Side-chain changes in an antibody Fv directed at a BON domain

A polar protein surface is difficult to bind, because its charges and exposed backbone groups must be repaid for the water they lose. This was the problem posed by the target, a BON domain-containing protein from Enterobacteriaceae, where the site combined charged side chains with loop backbone and small aliphatic groups. All structures and binding effects described here were computed and would need experimental confirmation.

Target sequence: HADRHDSNEPVTDTWITTKVKADLLASSNVPGTEIKVETVNGVVSLSGTVASQAEKDKAVTTAKGIKGVTRVDAAALKVSAAAKR

Starting Fv: VH: QVQLQESGPGLVKPSETLSLTCTVSGGSISSSSYDWGWIRQPPGKGLEWIGSIQSSGITDYNPSLKSRVTISVDTSKNQFSLKMNSMTAADTAVYYCARLSLPPRKSPSGGTGLYFDYWGQGTLVTVSS VL: QSALTQPPSVSGAPGQRVAISCTGSSAIDFRGYTPHWYQQLPRTAPKLLIYGNSNRPSGVPDRFSGSQSGTSASLVITGLQPEDEADYFCQSRDDDNNAAVFGTGTKVTVL

Predicted structure:
Amino acid sequence: HADRHDSNEPVTDTWITTKVKADLLASSNVPGTEIKVETVNGVVSLSGTVASQAEKDKAVTTAKGIKGVTRVDAAALKVSAAAKR
Amino acid sequence: QVQLQESGPGLVKPSETLSLTCTVSGGSISSSSYDWGWIRQPPGKGLEWIGSIQSSGITDYNPSLKSRVTISVDTSKNQFSLKMNSMTAADTAVYYCARLSLPPRKSPSGGTGLYFDYWGQGTLVTVSS
Amino acid sequence: QSALTQPPSVSGAPGQRVAISCTGSSAIDFRGYTPHWYQQLPRTAPKLLIYGNSNRPSGVPDRFSGSQSGTSASLVITGLQPEDEADYFCQSRDDDNNAAVFGTGTKVTVL
């Protein structure tokens, strides 16, 4: 398990963004440097381009696993085979 | 005014698959502000969340039901659907569809989870041979 | 696995005050996710009554109010009326499972 906040303290949107981005960068199955992460009121928005639906699904699952995330919006995270290039 | 209406068979045989559809009217299922959910209630008992879906296809499922539940969305028909495999008598319930809304966070000491602001009328599904 | 416990029933005479508790386990912390409340009149779908602990949607009388402290939340009905006879459910979030969790439900009887 990664480092966690105390369960009795609320997490901030800034903390959520940082943790999501760190976990995406640590994942070998996701192009973390190509994914922009923003958090507003516990809603994480992912944007950018990934090479496959599997990469998109992994990014979404990673973000959902972070404390304080109530919803992941990935409508702006596009799947394009060209992203491998 | 947003309205939701469940449709599907009222009788399902044991081991078969339940298939229900929720039609949304008076609003767009494609709105990024809302998710769409399924809840069930066995007769005389409490409410159990089944799962939810965003118009983009992102889903969340009740862990106890996840292995046999699929929720899907058809934005062109303004509908979302529930499939539940391997039905048993214990799955007899009224099934509701509902819209989920996230209110603005107003408290630094607490967040607010999604809540169900509009519900369909419900449809009774009986599992019997 | 419901982690939100409510009394099975409460009762009061017209005009009285009744309170419905909703108690979570240590795994559900209302400071992280504030409760919502639903009213279910006999043979009808649930209806949103209170969201975000204490906010009333349009059309819900001000005799309904909500509050919370720690792992406990309360719905209070003042000036109890015959039409308040219904089942009431709290709902919160299990962050570990990204799950909505309903309380066990409370039947309010108006005497």

Numbering runs sequentially along each chain. Antibody residues are labelled heavy or light, and all others belong to the target. At the start, heavy Ser32, Asp35 and Gln54 surrounded Arg71, heavy Thr59 and Asp60 met Lys64, and heavy Leu102 rested on Val43. The light chain lay mainly along the stretch from Lys64 to Thr70. Each candidate was compared with the reference, meaning the best design up to that point, and its changes were kept only if it became the new reference.

1. Light aspartate 95 to phenylalanine left predicted binding flat against the reference. This CDR-L3 position exchanged a hydrogen bond to the Gly68 backbone for packing against Lys67, whose long aliphatic stem can accommodate a ring. Light Tyr33 also replaced light Arg93 as the partner of the Val69 backbone. The gains and losses appeared to cancel.

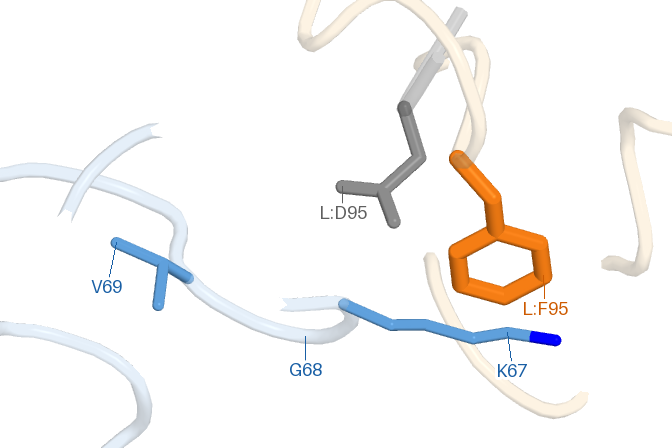
Light aspartate 95 to phenylalanine beside Lys67, Gly68 and Val69, with the old side chain gray, the new one orange and target residues blue. In every panel, a dashed line is a polar contact in that particular model; the text counts only contacts that most of the models share.

2. Heavy glutamine 54 to threonine was examined with heavy proline 104 to glutamine, and predicted binding was greatly diminished. No reliable pose emerged. In CDR-H2, heavy Gln54 had lain against Arg71 and hydrogen-bonded to it and to the Val72 backbone, while heavy Pro104 only grazed Asn41. Threonine may have been too short for that role, but removing the proline could also have unsettled CDR-H3.

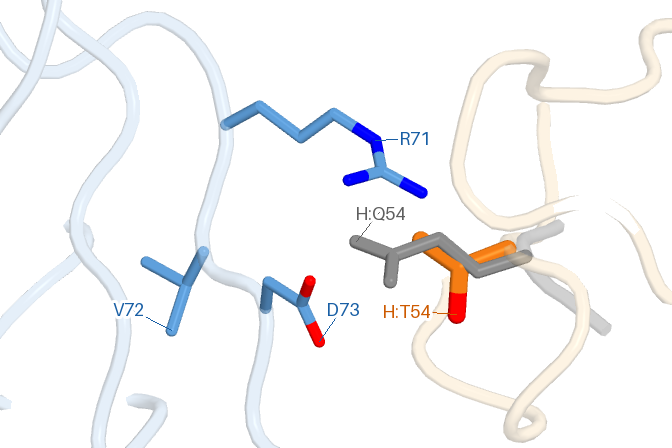
Heavy glutamine 54 to threonine near Arg71, Val72 and Asp73, with the variant laid onto the earlier pose.

3. Light arginine 31 to methionine and light tyrosine 33 to arginine were evaluated together, and the prediction was neutral. These CDR-L1 positions gave up, respectively, a hydrogen bond to the Asn8 backbone and packing on Thr70, leaving only glancing contacts. Light Asp95 also released Gly68. These interactions seemed dispensable in the starting design.

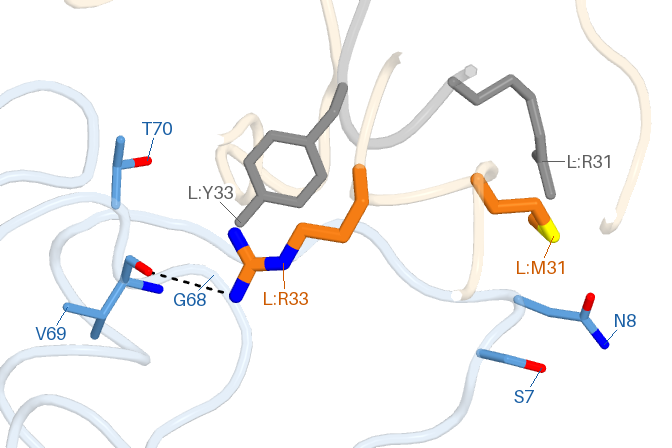
Light arginine 31 to methionine and tyrosine 33 to arginine, with Ser7, Asn8, Gly68, Val69 and Thr70.

4. Incorporating heavy leucine 102 to arginine reduced predicted affinity. The leucine, in CDR-H3, had rested on Val43, whereas the arginine variant could not be placed with confidence. A long, charged side chain was probably ill suited to this small nonpolar patch, particularly with Arg71 nearby.

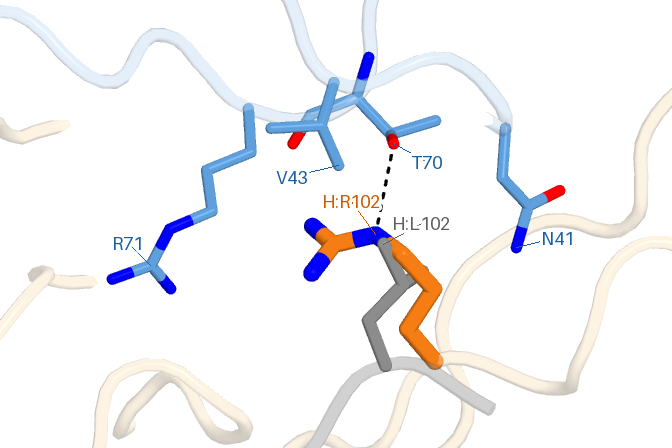
Heavy leucine 102 to arginine among Asn41, Val43, Thr70 and Arg71.

5. With light aspartate 29 changed to phenylalanine, the modelled interaction was essentially unaffected. The aspartate had only brushed Asn8, and the ring found no lasting partner, although light Arg31 gained a hydrogen bond to the Ser7 backbone. At this edge of CDR-L1, extra hydrophobic surface apparently had nothing to cover.

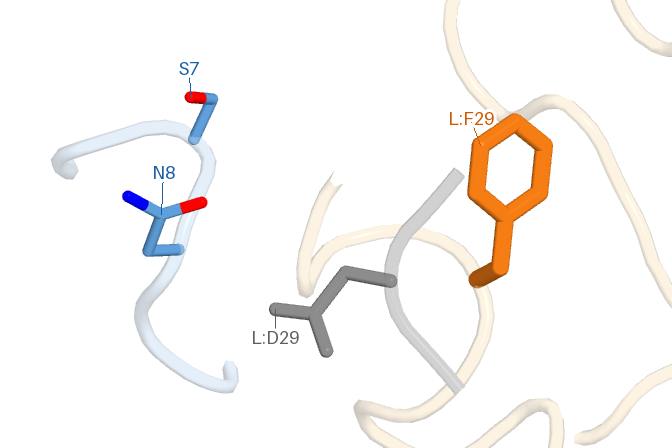
Light aspartate 29 to phenylalanine near Ser7 and Asn8.

6. Heavy tyrosine 34 to glycine, with light aspartate 95 to asparagine, kept predicted binding level with the reference. The CDR-H1 tyrosine had made only marginal contact with Arg71, and glycine made none that persisted. Light Asn95 lost the hydrogen bond to Gly68, and light Tyr33 ceased to pack on Thr70. As in the first candidate, the bond from light Asp95 appeared to matter little.

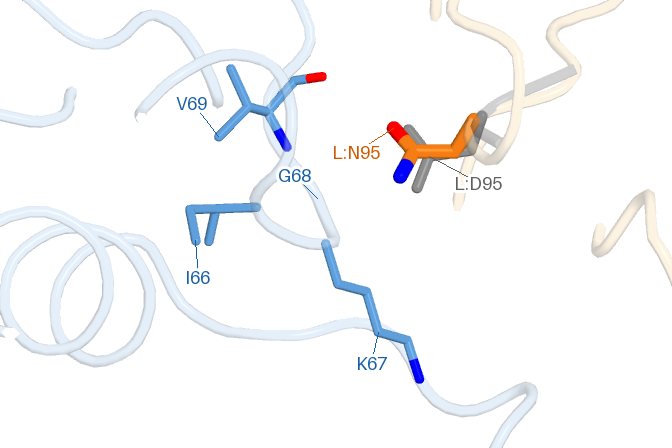
Light aspartate 95 to asparagine alongside Ile66, Lys67, Gly68 and Val69.

7. When heavy aspartate 35 to tyrosine was examined, computed binding was diminished. The CDR-H1 aspartate had packed against Arg71 and formed a salt bridge with it. The antibody now adopted a different pose, in which the tyrosine hydrogen-bonded to Asp23 and lay against Ala26. A bulky, neutral ring could not balance the arginine's charge, which suggested that the carboxylate had helped to fix the original orientation.

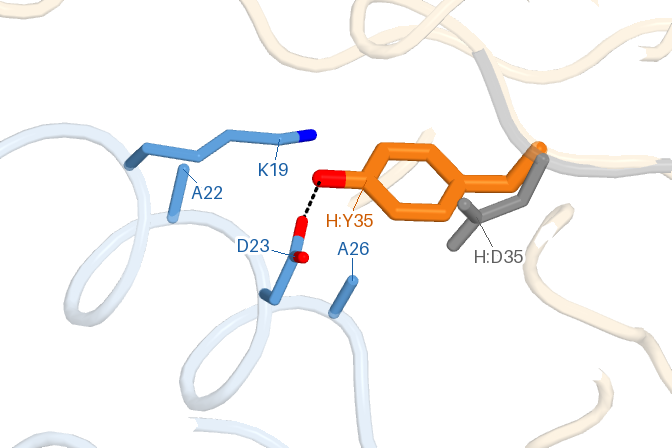
Heavy aspartate 35 to tyrosine near Lys19, Ala22, Asp23 and Ala26, with the old binder laid onto the new pose.

8. Light asparagine 98 to methionine was evaluated, and the prediction was favorable, making this candidate the reference. The CDR-L3 asparagine had hydrogen-bonded to the Lys64 backbone, yet the methionine made no persistent contact. Heavy Thr112 gained a hydrogen bond to Thr70 through its backbone, while light Tyr33 and Arg93 stopped packing on Thr70 and light Asp95 released Gly68. These contacts did not readily explain the improvement.

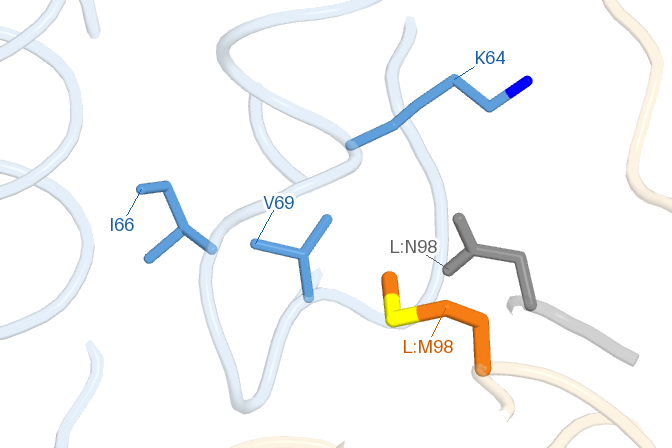
Light asparagine 98 to methionine beside Lys64, Ile66 and Val69.

9. Incorporating light glycine 32 to glutamine and light threonine 34 to proline raised predicted affinity, and both entered the reference. Where glycine had merely skimmed Pro10, the glutamine lay against Pro10, Lys67 and Gly68 and hydrogen-bonded to the Val11 backbone. Light Asp29 formed a salt bridge with Lys67, and light Tyr33 packed on Gly68 and bonded to its backbone, although heavy Asp35 lost its packing on Arg71. Glutamine offered the reach to span two target loops. Light position 34 made no steady contact before or after, but proline may have shaped CDR-L1, so the credit could not be divided.

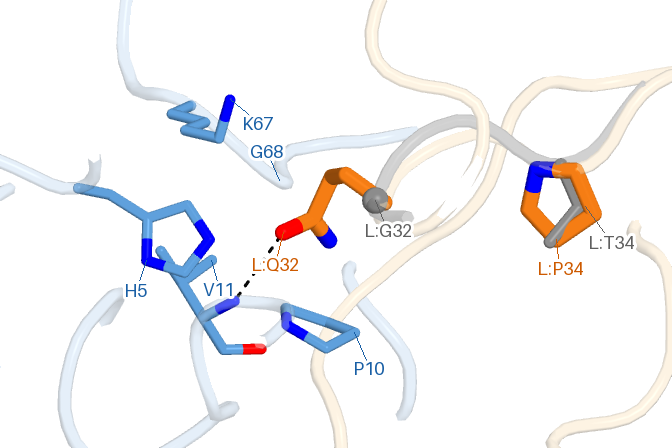
Light glycine 32 to glutamine and threonine 34 to proline near Pro10, Val11, Lys67 and Gly68, with the old binder laid onto the new pose.

10. Under the change of heavy serine 109 to threonine, the predicted interaction was about the same. Both residues, in CDR-H3, only skirted the stretch from Pro10 to Asp13. The added methyl group presumably buried too little surface to matter.

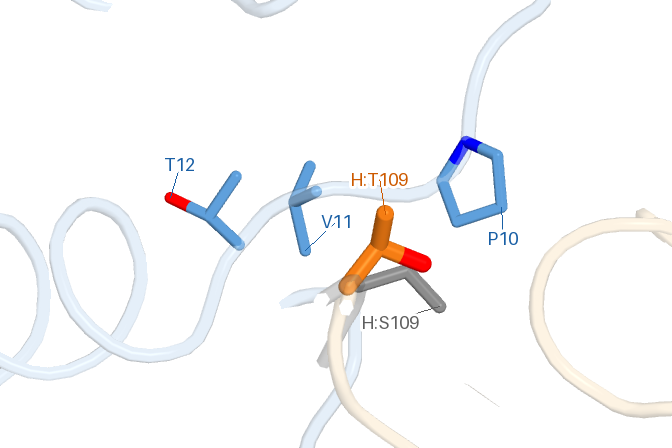
Heavy serine 109 to threonine next to Pro10, Val11 and Thr12.

11. Heavy leucine 102 to glutamate brought predicted binding down. In this reference the leucine packed on Thr70, whereas the glutamate made only slight contact with Asn41, Val43 and Thr70. Heavy Leu114 also lost its hold on Thr70. Since both charges had now fared worse than leucine, the likely requirement was for nonpolar packing.

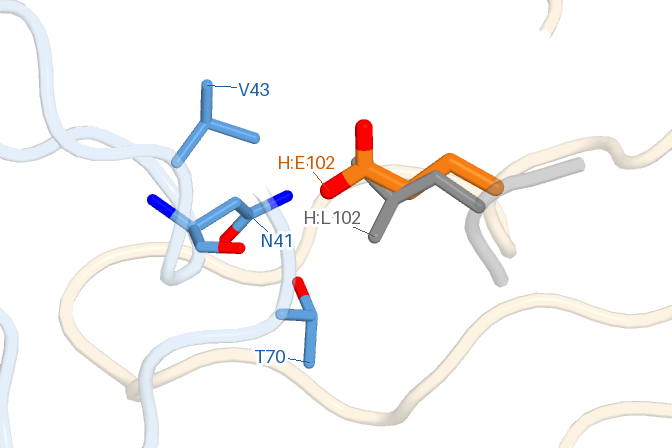
Heavy leucine 102 to glutamate facing Asn41, Val43 and Thr70.

12. Light tyrosine 33 to leucine was examined and diminished computed binding. The tyrosine had covered Gly68 and hydrogen-bonded to its backbone, while leucine only grazed Thr70. Heavy Ser32, Gly111 and Thr112 lost their bonds to Arg71, Gly68 and Thr70, respectively, and new heavy-chain contacts with Asn41, Arg71 and Ala74 did not compensate. Glycine leaves its backbone open to a flat ring with a hydroxyl, which may have suited this reference, although the tyrosine had been replaceable in the third candidate.

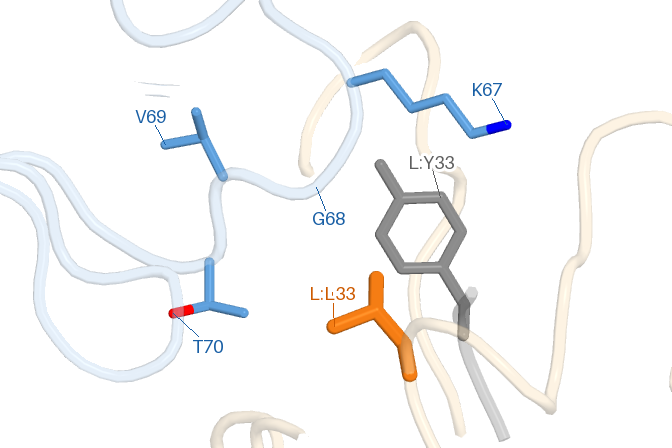
Light tyrosine 33 to leucine by Lys67, Gly68, Val69 and Thr70.

13. Heavy glutamine 54 to aspartate and heavy proline 108 to serine were evaluated jointly, with an unfavorable prediction. Despite its complementary charge, the shorter aspartate scarcely reached Arg71 or Val72, and the glutamine's hydrogen bonds disappeared. Heavy Ser108 gained a backbone-to-backbone bond with Asp13, which the proline had only brushed. At Lys64, packing by heavy Ile58 replaced the bond from heavy Thr59. Reach may thus have mattered more than charge at heavy position 54, though both substitutions tried there came with the loss of a CDR-H3 proline.

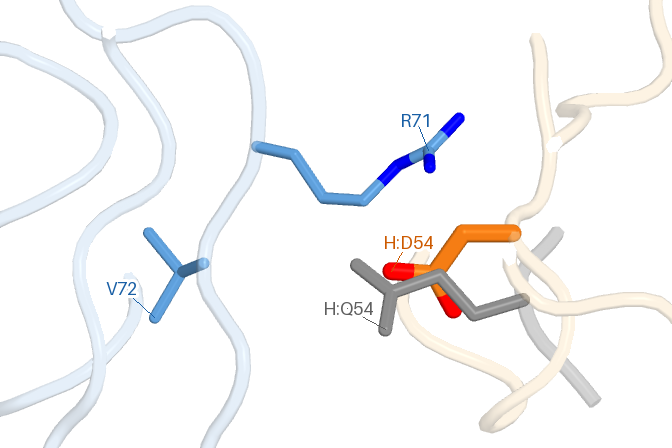
Heavy glutamine 54 to aspartate opposite Arg71 and Val72.

14. Incorporating heavy arginine 105 to glycine with light tyrosine 33 to alanine did not appreciably alter predicted affinity. Alanine gave up the tyrosine's contacts with Gly68, and heavy position 105 exchanged packing on Asn41 for a hydrogen bond from its backbone. CDR-H3 lost bonds to Val11, Gly68 and Thr70 but gained others to Asn41 and Gly42. This rearrangement may have offset the missing ring, and it indicated that light Tyr33 was not needed in every context.

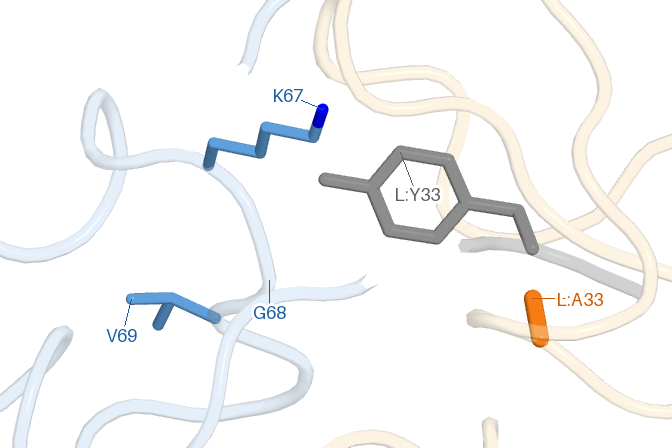
Light tyrosine 33 to alanine near Lys67, Gly68 and Val69.

15. With heavy proline 103 to asparagine and light arginine 31 to lysine, the modelled interaction was favored, and this candidate became the reference. The pose shifted. Heavy Asn103 made no lasting contact, giving up the proline's backbone bond to Asn41, and light Lys31 rested on Pro10, whereas the arginine had packed on Asn8 and bonded to its backbone. Heavy Asp35 regained packing on Arg71, heavy Leu102 returned to Val43, and heavy Arg105 bonded to the Val11 backbone, while heavy Gly110, Gly111 and Thr112 lost earlier bonds. The gain may have come from this reseating, but neither change was tested alone.

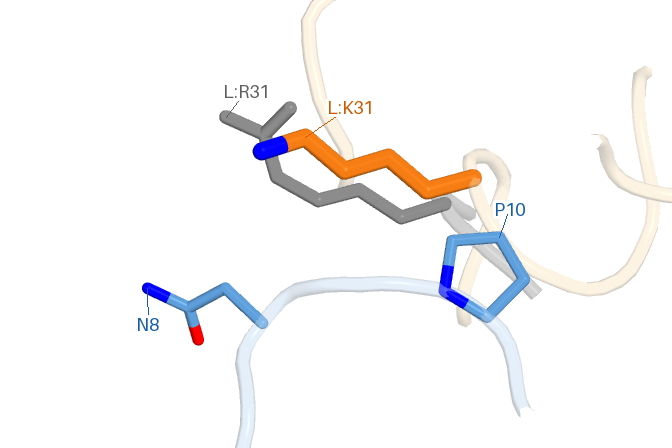
Light arginine 31 to lysine with Asn8 and Pro10.

This last candidate was the best overall, with a confidently modelled interface and far better predicted binding than the starting design. It carried heavy Asn103 and light Lys31, Gln32, Pro34 and Met98.

Final Fv: VH: QVQLQESGPGLVKPSETLSLTCTVSGGSISSSSYDWGWIRQPPGKGLEWIGSIQSSGITDYNPSLKSRVTISVDTSKNQFSLKMNSMTAADTAVYYCARLSLNPRKSPSGGTGLYFDYWGQGTLVTVSS VL: QSALTQPPSVSGAPGQRVAISCTGSSAIDFKQYPPHWYQQLPRTAPKLLIYGNSNRPSGVPDRFSGSQSGTSASLVITGLQPEDEADYFCQSRDDDNMAAVFGTGTKVTVL

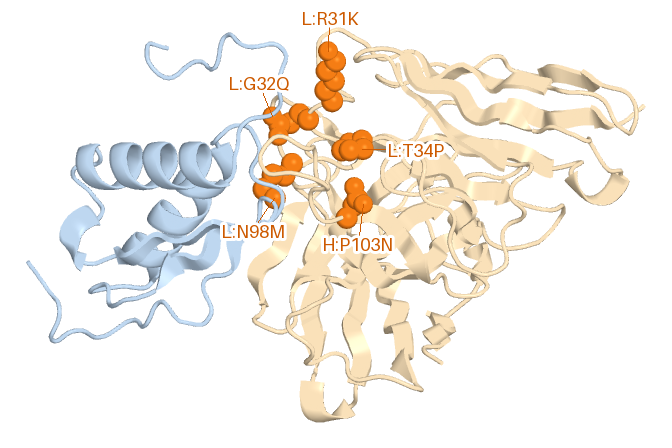
The whole final complex, with the target pale blue, the binder pale orange and side chains that differ from the start shown as orange spheres.

Taken together, the predictions favored a carboxylate at heavy position 35 to pair with Arg71, a long neutral amide at heavy 54 to reach Arg71 and the Val72 backbone, and a nonpolar side chain at heavy 102 against Val43. On the light chain they favored glutamine 32, introduced with proline 34, to span Pro10, Val11 and Gly68, and methionine 98, which finally lay against Lys64 and Thr70. Light Tyr33 was preferred to leucine over Gly68, although paired changes could dispense with it. The final model also had salt bridges from heavy Asp60 to Lys64 and from heavy Arg105 to Asp13, neither tested in isolation. The predictions argued against either charge at heavy 102, a bulky ring at heavy 35 and, less certainly, shorter side chains at heavy 54. The changes tried at light 29, light 95 and heavy 109 offered no predicted advantage.